# Changing a nanobody against a DUF6883 domain-containing protein

Target, a DUF6883 domain-containing protein from Gammaproteobacteria: MVANAGKTAGKAESSIPDKLSGPTENWKKYTHAETVAQTSATGRLVNADKAVIDPSKITSYALNPEHPKGGDKARVFQSALGYNQSNAADLIAKVQAGAKTSPVKMGSSDKFGQRMTIDMTITGPNGKTAIVRTGWIYDVGSTTPRLTTIYVNK

Starting nanobody, numbered sequentially: QVQLQESGGGLVQAGGSLRLSCAASGTTSKINYMGWYRQAPGKERELVAGIYSSGVTNYADSVKGRFTISRDNAKNTVYLQMNSLKPEDTAVYYCAVEVARGGSYFDEYPYWGQGTQVTVSS

This is the structural model for those sequences.
């Protein structure tokens, strides 16, 4: 049986978790709030090894010079580091590695989740080095970060 | 200005199925990420599933194998097929989309629907 779609709960902005419990000496899984707090306290991206990276964010946007909205960024990737769509796999691998090791700057938090920035020093295929800025989010309720943005930070 | 129209919620017995739909309108920009989130009474809102325009998906562990997210890029519509429903799946389900703002995909941010109630009786 299918009942009418409910729309009334959409106006209630859920609050951020009421409070975080401290460690109890026992192993436990982290909640979203605990994950955010741990990332903030350590400056390292918790669950970076499980981070979700859509390769098309890189191949179709960041490295696509013909993209109507991202083309200028692709040209900078080419000129600064020598990246283009043909060698995108190298950039993806370096971003995955850098997410595990580079310092995290906490960004805004709202009903959508906790945003973060990681600046990565990357040496590209042309032998040059630049800072690549990556944006990440822990979606609300999630403990797994996902990539939202990537560009060369000049 | 993005508008989200959710549908497909309702009351269903445990073990049953529902299919949620959410259509996005009001933008000519490509919608890069679309997803479903849920919030049960007294609990935090949580990600259920998300899908990129490329077809790459992300699922909460609690729904893997039971729920399938899909999208129709031409219609800017995301679907959540929910099978083998359990009482624990009872929640308000919210659609969310990420849309590029202005001329840069670096300014993407999500928009939320109003939510649709899913109730799974035991």
């Amino acid at each position: 049986m299918v009942a009418n779609a409910g729309k009334t709960a959409g106006k209630a902005e859920s609050s951020i978790p009421d409070k975080l419990s401290g460690p109890t000496e026992n192993w436990k899984k982290y909640t979203h709030a605990e994950t955010v707090a741990q990332t903030s306290a350590t400056g390292r991206l918790v669950n970076a090894d499980k981070a979700v990276i859509d390769p098309s964010k890189i191949t179709s946007y960041a490295l696509n010079p013909e993209h109507p909205k991202g083309g200028d960024k692709a040209r900078v990737f080419q000129s600064a580091l020598g990246y283009n769509q043909s060698n995108a796999a190298d950039l993806i691998a370096k971003v995955q590695a850098g997410a595990k090791t580079s310092p995290v700057k906490m960004g805004s938090s709202d009903k959508f989740g906790q945003r973060m920035t990681i600046d990565m020093t990357i040496t590209g295929p042309n032998g040059k080095t630049a800072i690549v800025r990556t944006g990440w989010i822990y979606d609300v309720g999630s403990t797994t970060p996902r990539l939202t943005t990537i560009y060369v930070n000049k | 200005q993005v508008q989200l129209q959710e549908s497909g919620g309702g009351l269903v017995q445990a073990g049953g199925s529902l299919r949620l739909s959410c259509a996005a309108s009001g933008t000519t920009s490509k919608i890069n990420y679309m997803g479903w989130y849920r919030q049960a009474p007294g609990k935090e809102r949580e990600l259920v599933a998300g899908i990129y325009s490329s077809g790459v998906t992300n699922y909460a562990d609690s729904v893997k194998g039971r729920f399938t997210i899909s999208r129709d890029n031409a219609k800017n519509t995301v679907y959540l097929q929910m099978n083998s429903l359990k009482p624990e799946d009872t929640a308000v389900y919210y659609c969310a989309v990420e849309v590029a703002r202005g001329g840069s995909y670096f300014d993407e941010y999500p928009y939320w629907g109003q939510g649709t109630q899913v109730t799974v009786s035991s």

All structures and binding effects here are model predictions, not experimental findings.

## Trial 1: K30T, A100L, Y105G, F106Q

Problem: The binder's K30 (CDR1) and A100 (CDR3) have no stable contacts. In CDR3, Y105 grazes target Y61 and T149, while F106 rests against target K73, T149 and Y151. How do these changes affect complex formation?

Solution: It is predicted to be strongly favoured, making this the incumbent. The pose shifts: L100 meets target K57 and Y61, Q106 keeps Y151, and T30 brushes H67 and K69. G105's backbone hydrogen-bonds to target K73, and binder D107 gains a salt bridge there. Shedding bulk may let CDR3 settle closer, though no change is isolated.

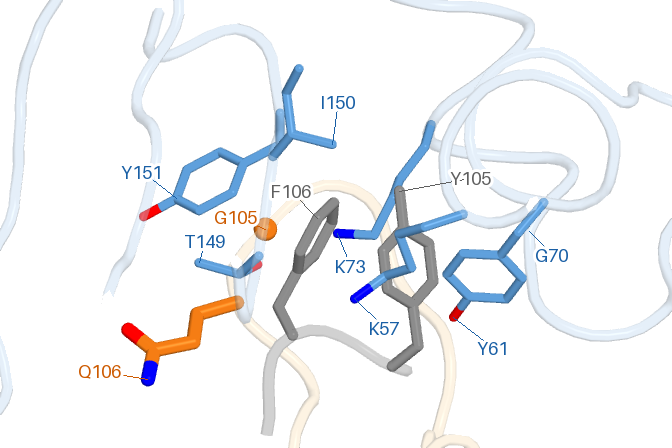
F106Q and Y105G near target K73, T149 and Y151, with old side chains gray, new ones orange and target residues blue. In every panel, a dashed line is a polar contact in that particular model; the text counts only contacts that most of the models share.

## Trial 2: E108Y, P110Y

Problem: In CDR3, E108 salt-bridges target K57 and hydrogen-bonds to T149, while P110 touches target F112. Is binding worse or better with tyrosines?

Solution: Much worse, by prediction. Y110 contacts target F112 and R115, but Y108 offers K57 only a hydrogen bond. Losing the acid beside a lysine is a plausible cost.

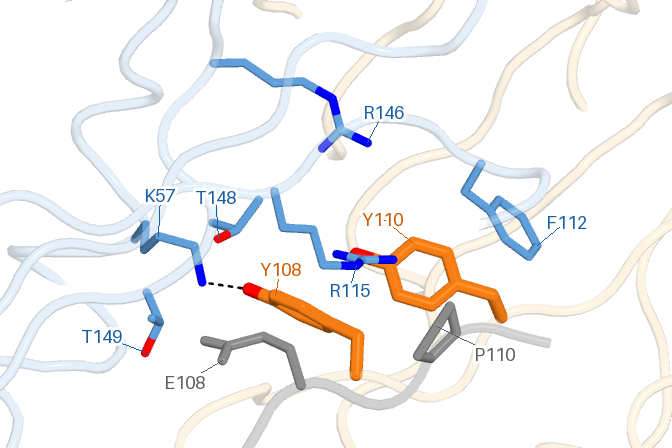
E108Y and P110Y with target K57, F112, R115 and T149.

## Trial 3: T30S, L100M

Problem: T30 skims target H67 and K69, and L100 lies against target K57 and Y61. Are these changes enhancing, neutral or detrimental?

Solution: Neutral for predicted affinity, so the incumbent stays. S30 still skims target K69 and M100 keeps Y61, suggesting that similar side chains can serve here.

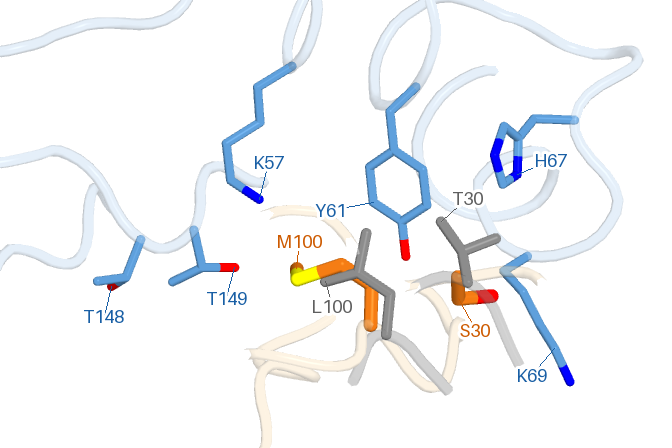
L100M and T30S with target K57, Y61, H67 and K69.

## Trial 4: N58S, S104K, G105L, D107E

Problem: N58 in CDR2 grazes target V52 and D139. In CDR3, S104 touches target D72, G105 bonds to K73, and D107 engages Y61 and K73. Is this set favourable or unfavourable?

Solution: Strongly unfavourable for predicted binding. E107 keeps its partners and adds target K57, but S58 has no stable contact, K104 leaves D72, and L105 loses the K73 bond. Larger residues may unseat the loop.

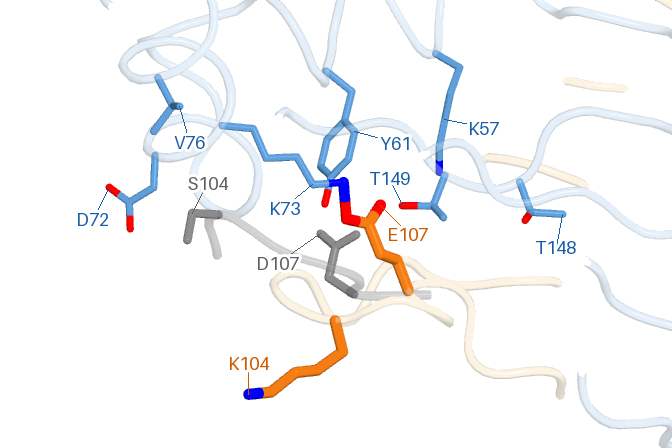
D107E and S104K with target K57, Y61, D72 and K73.

## Trial 5: N32L, G105M

Problem: N32 in CDR1 brushes target K57, and G105 makes its backbone bond to target K73. Would the nanobody bind better or worse?

Solution: Much worse, the model predicts. L32 still only brushes target K57, while M105 loses the K73 bond and binder Q106 leaves target Y151. The loop may need glycine's small size or backbone freedom.

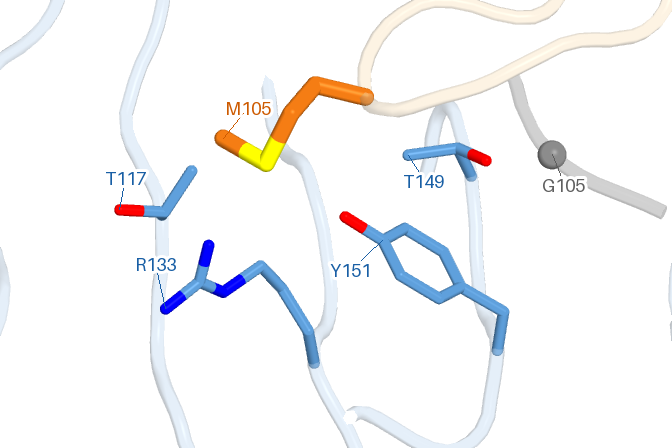
G105M near target R133, T149 and Y151, with the old binder laid onto the new pose.

## Trial 6: N32W, P110K

Problem: N32 has only slight contact with target K57, and P110 sits against target F112. Are these changes a help, a hindrance or neither?

Solution: A predicted hindrance. W32 reaches target S56, K57 and Y61, but the pose shifts and binder Y52 loses its hydrogen bonds. K110 lands near target R115 and R146, which probably repel it.

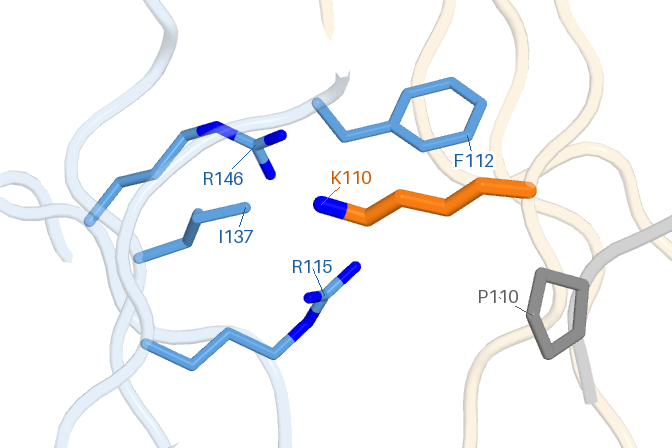
P110K with target F112, R115 and R146.

## Trial 7: S29D, Y33W

Problem: In CDR1, S29 grazes target K69 and Y33 leans on target R146. What happens to complex formation?

Solution: It is predicted to be favoured, and both changes enter the incumbent. D29 salt-bridges target K69, W33 keeps R146, and binder T30 and G103 gain hydrogen bonds to target H67 and K73. The new charge pair may anchor CDR1, though W33 could also contribute.

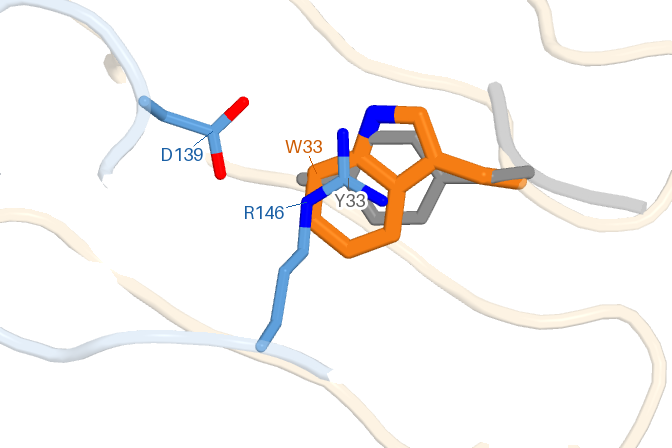
Y33W with target D139 and R146.

## Trial 8: W33Y, Y52L

Problem: W33 rests on target R146. Y52 in CDR2 touches target D54 and hydrogen-bonds to the L147 backbone. Is binding worse or better after these changes?

Solution: Far worse, in the prediction. Y33 and L52 retain contact with target R146 and D54 respectively, but the L147 bond disappears. Since earlier incumbents carry Y33, Y52L is the likelier cause.

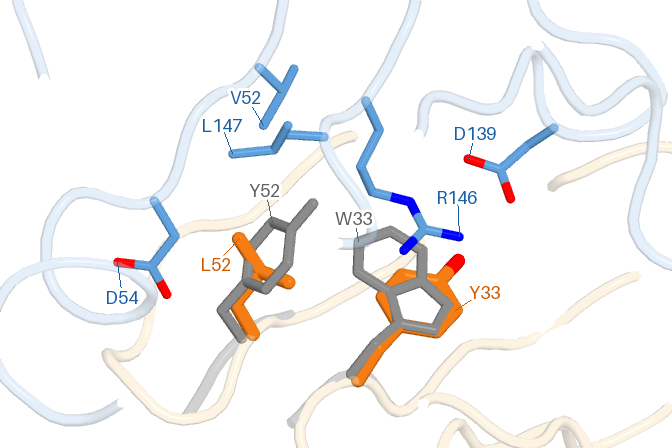
Y52L and W33Y with target D54, R146 and L147.

## Trial 9: G103W, E108L

Problem: G103's backbone in CDR3 bonds to target K73, while E108 touches target T148 and hydrogen-bonds to T149. Are these changes enhancing, neutral or detrimental?

Solution: Severely detrimental to predicted affinity. No reliable pose emerges, so contacts cannot explain it. Crowding the loop or removing a polar partner could each matter.

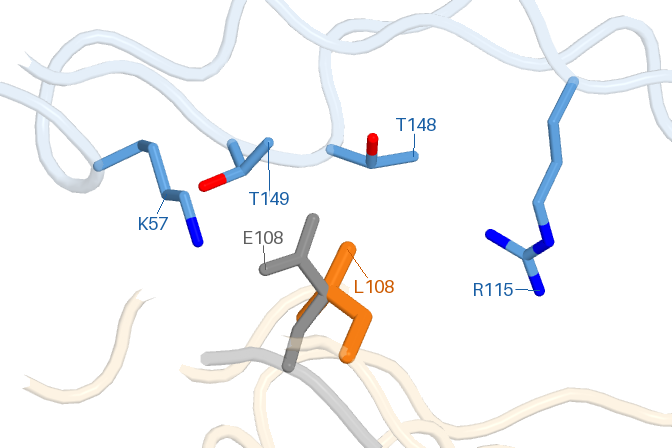
E108L with target K57, R115, T148 and T149.

## Trial 10: N32D, W33R, P110S

Problem: N32 skims target D54 and K57, W33 lies on target R146, and P110 just reaches target R115. Is this combination favourable or unfavourable?

Solution: Favourable for predicted binding, and all three join the incumbent. D32 salt-bridges target K57, R33 salt-bridges D139, and S110 hydrogen-bonds to R115 while touching F112. Together these apparently outweigh placing D32 near target D54 and R33 near target R146.

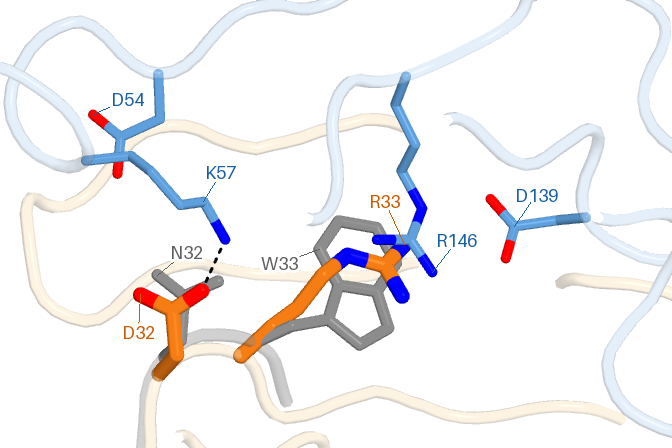
W33R and N32D with target D54, K57, D139 and R146.

## Trial 11: T30S, G105Y, S110P

Problem: T30 now rests against target H67, G105 bonds to target K73, and S110 bonds to target R115. Would the nanobody bind better or worse?

Solution: Worse, according to the model. S30 loses target H67, Y105 only grazes T149 and Y151, and P110 keeps F112 without the R115 bond. Each gives something up, so the cost may be shared.

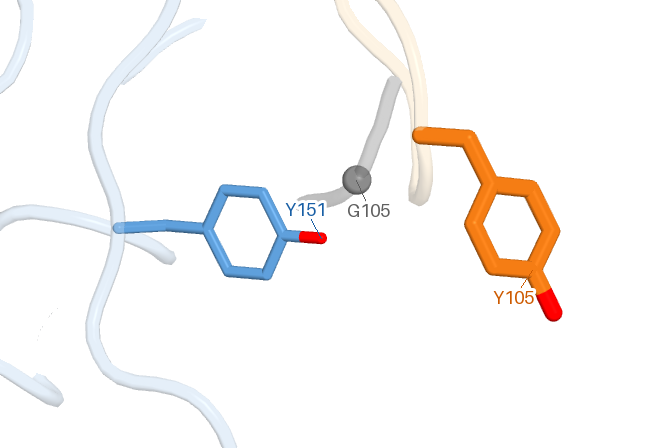
G105Y near target Y151, with the old binder laid onto the new pose.

## Trial 12: D107I, E108L

Problem: D107 engages target Y61 and K73, while E108 now salt-bridges target R115. Are hydrophobic replacements a help or a hindrance?

Solution: A major predicted hindrance, with no dependable pose. Neither replacement can form a salt bridge, which probably matters on this basic patch.

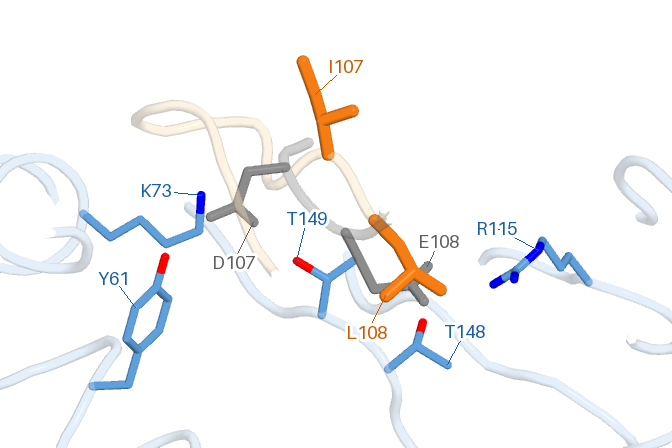
E108L and D107I near target Y61, K73 and R115, with the variant laid onto the earlier design's pose.

## Trial 13: Y52F, E98D, R101H

Problem: Y52 hydrogen-bonds to target R146 and the L147 backbone. In CDR3, E98 salt-bridges target R146, and R101 brushes target Y61 and K69. How does complex formation respond?

Solution: It is predicted to be strongly disfavoured, and the pose shifts. D98 and H101 keep those contacts, whereas F52 touches target V52 and D54 without hydrogen bonding. The missing hydroxyl is the leading suspect.

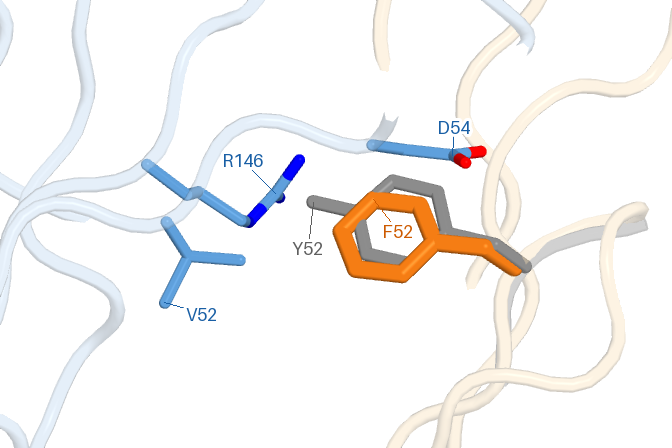
Y52F near target V52, D54 and R146, with the old binder laid onto the new pose.

## Trial 14: Y52R, R101G

Problem: Y52 sits against target D54 and bonds to R146 and L147, while R101 touches the target only lightly. Is binding worse or better with these changes?

Solution: Much worse, by prediction, and the pose is uncertain. Arginine might pair with target D54, but it could also be repelled by R146, and R101G may add its own cost.

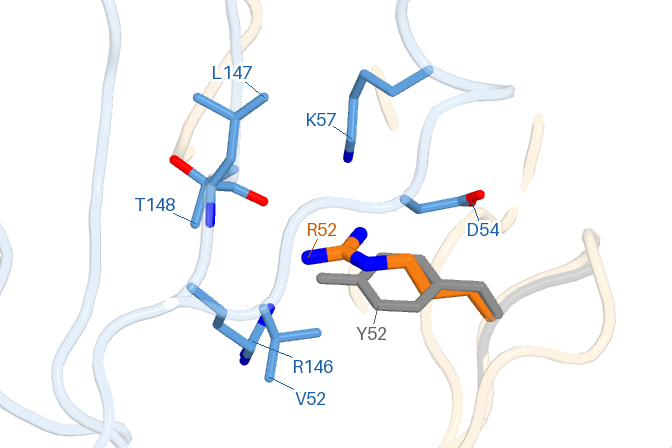
Y52R near target D54, R146 and L147, with the variant laid onto the earlier design's pose.

## Trial 15: Y52R, R101Y, G102P

Problem: Y52 and R101 have the contacts just described, and G102's backbone in CDR3 hydrogen-bonds to target Y61. Are these changes enhancing, neutral or detrimental?

Solution: Highly detrimental to predicted affinity, again without a trustworthy pose. Besides the loss of Y52, proline restricts the backbone and may distort CDR3.

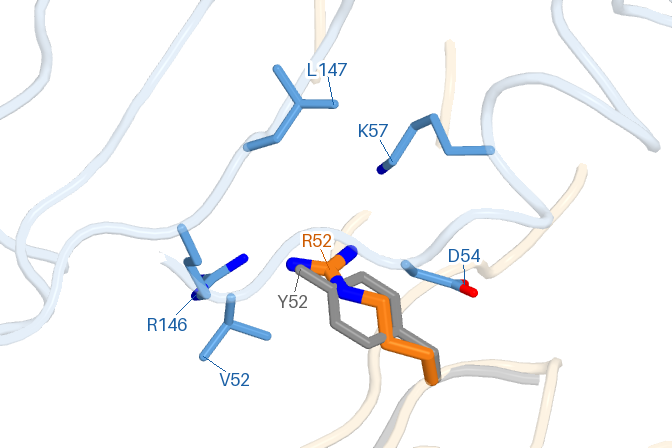
Y52R near target D54, K57 and R146, with the variant laid onto the earlier design's pose.

## Trial 16: R33G, Y52L, D107A, Y111A

Problem: R33 pairs with target D139, Y52 bonds to R146 and L147, D107 engages Y61 and K73, and CDR3's Y111 grazes F112. Is this set favourable or unfavourable?

Solution: Strongly unfavourable for predicted binding, with no credible pose. Stripping polar anchors from every CDR probably leaves too little to hold the target.

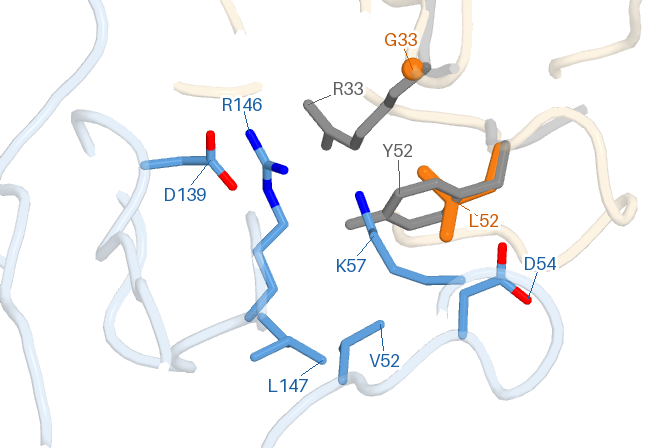
Y52L and R33G near target D54, D139 and R146, with the variant laid onto the earlier design's pose.

## What this target wants

The best design combines trials 1, 7 and 10. It has a confidently modelled interface and is predicted to bind far better than the start.

Final nanobody: QVQLQESGGGLVQAGGSLRLSCAASGTTDTIDRMGWYRQAPGKERELVAGIYSSGVTNYADSVKGRFTISRDNAKNTVYLQMNSLKPEDTAVYYCAVEVLRGGSGQDEYSYWGQGTQVTVSS

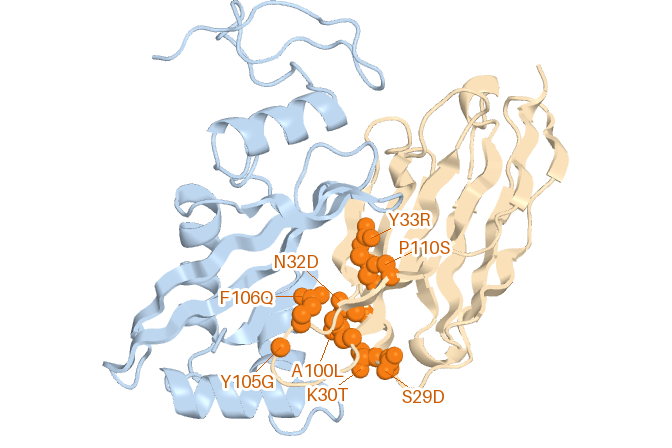
The final complex, with the target pale blue, the binder pale orange and side chains that differ from the start as orange spheres.

The predictions favour matching the target's charges, although changes always come in groups and individual credit is inferred. Binder acids D29, D32, E98, D107 and E108 meet target K69, K57, R146, K73 and R115 respectively, while binder R33 meets target D139.

They also favour tyrosine at binder position 52, bonding to target R146 and L147, and serine at 110, beside target R115. Glycines at 102, 103 and 105 let CDR3's backbone bond to target Y61 and K73, and leucine or methionine suits position 100 against Y61. The unchanged framework contributes too, with Y37, R45 and L47 around target D139 and V140, and W112 against target K111 and F112.

The predictions argue against replacing binder Y52, enlarging the CDR3 glycines, trading D107 or E108 for hydrophobic residues, or putting a positive charge at 110.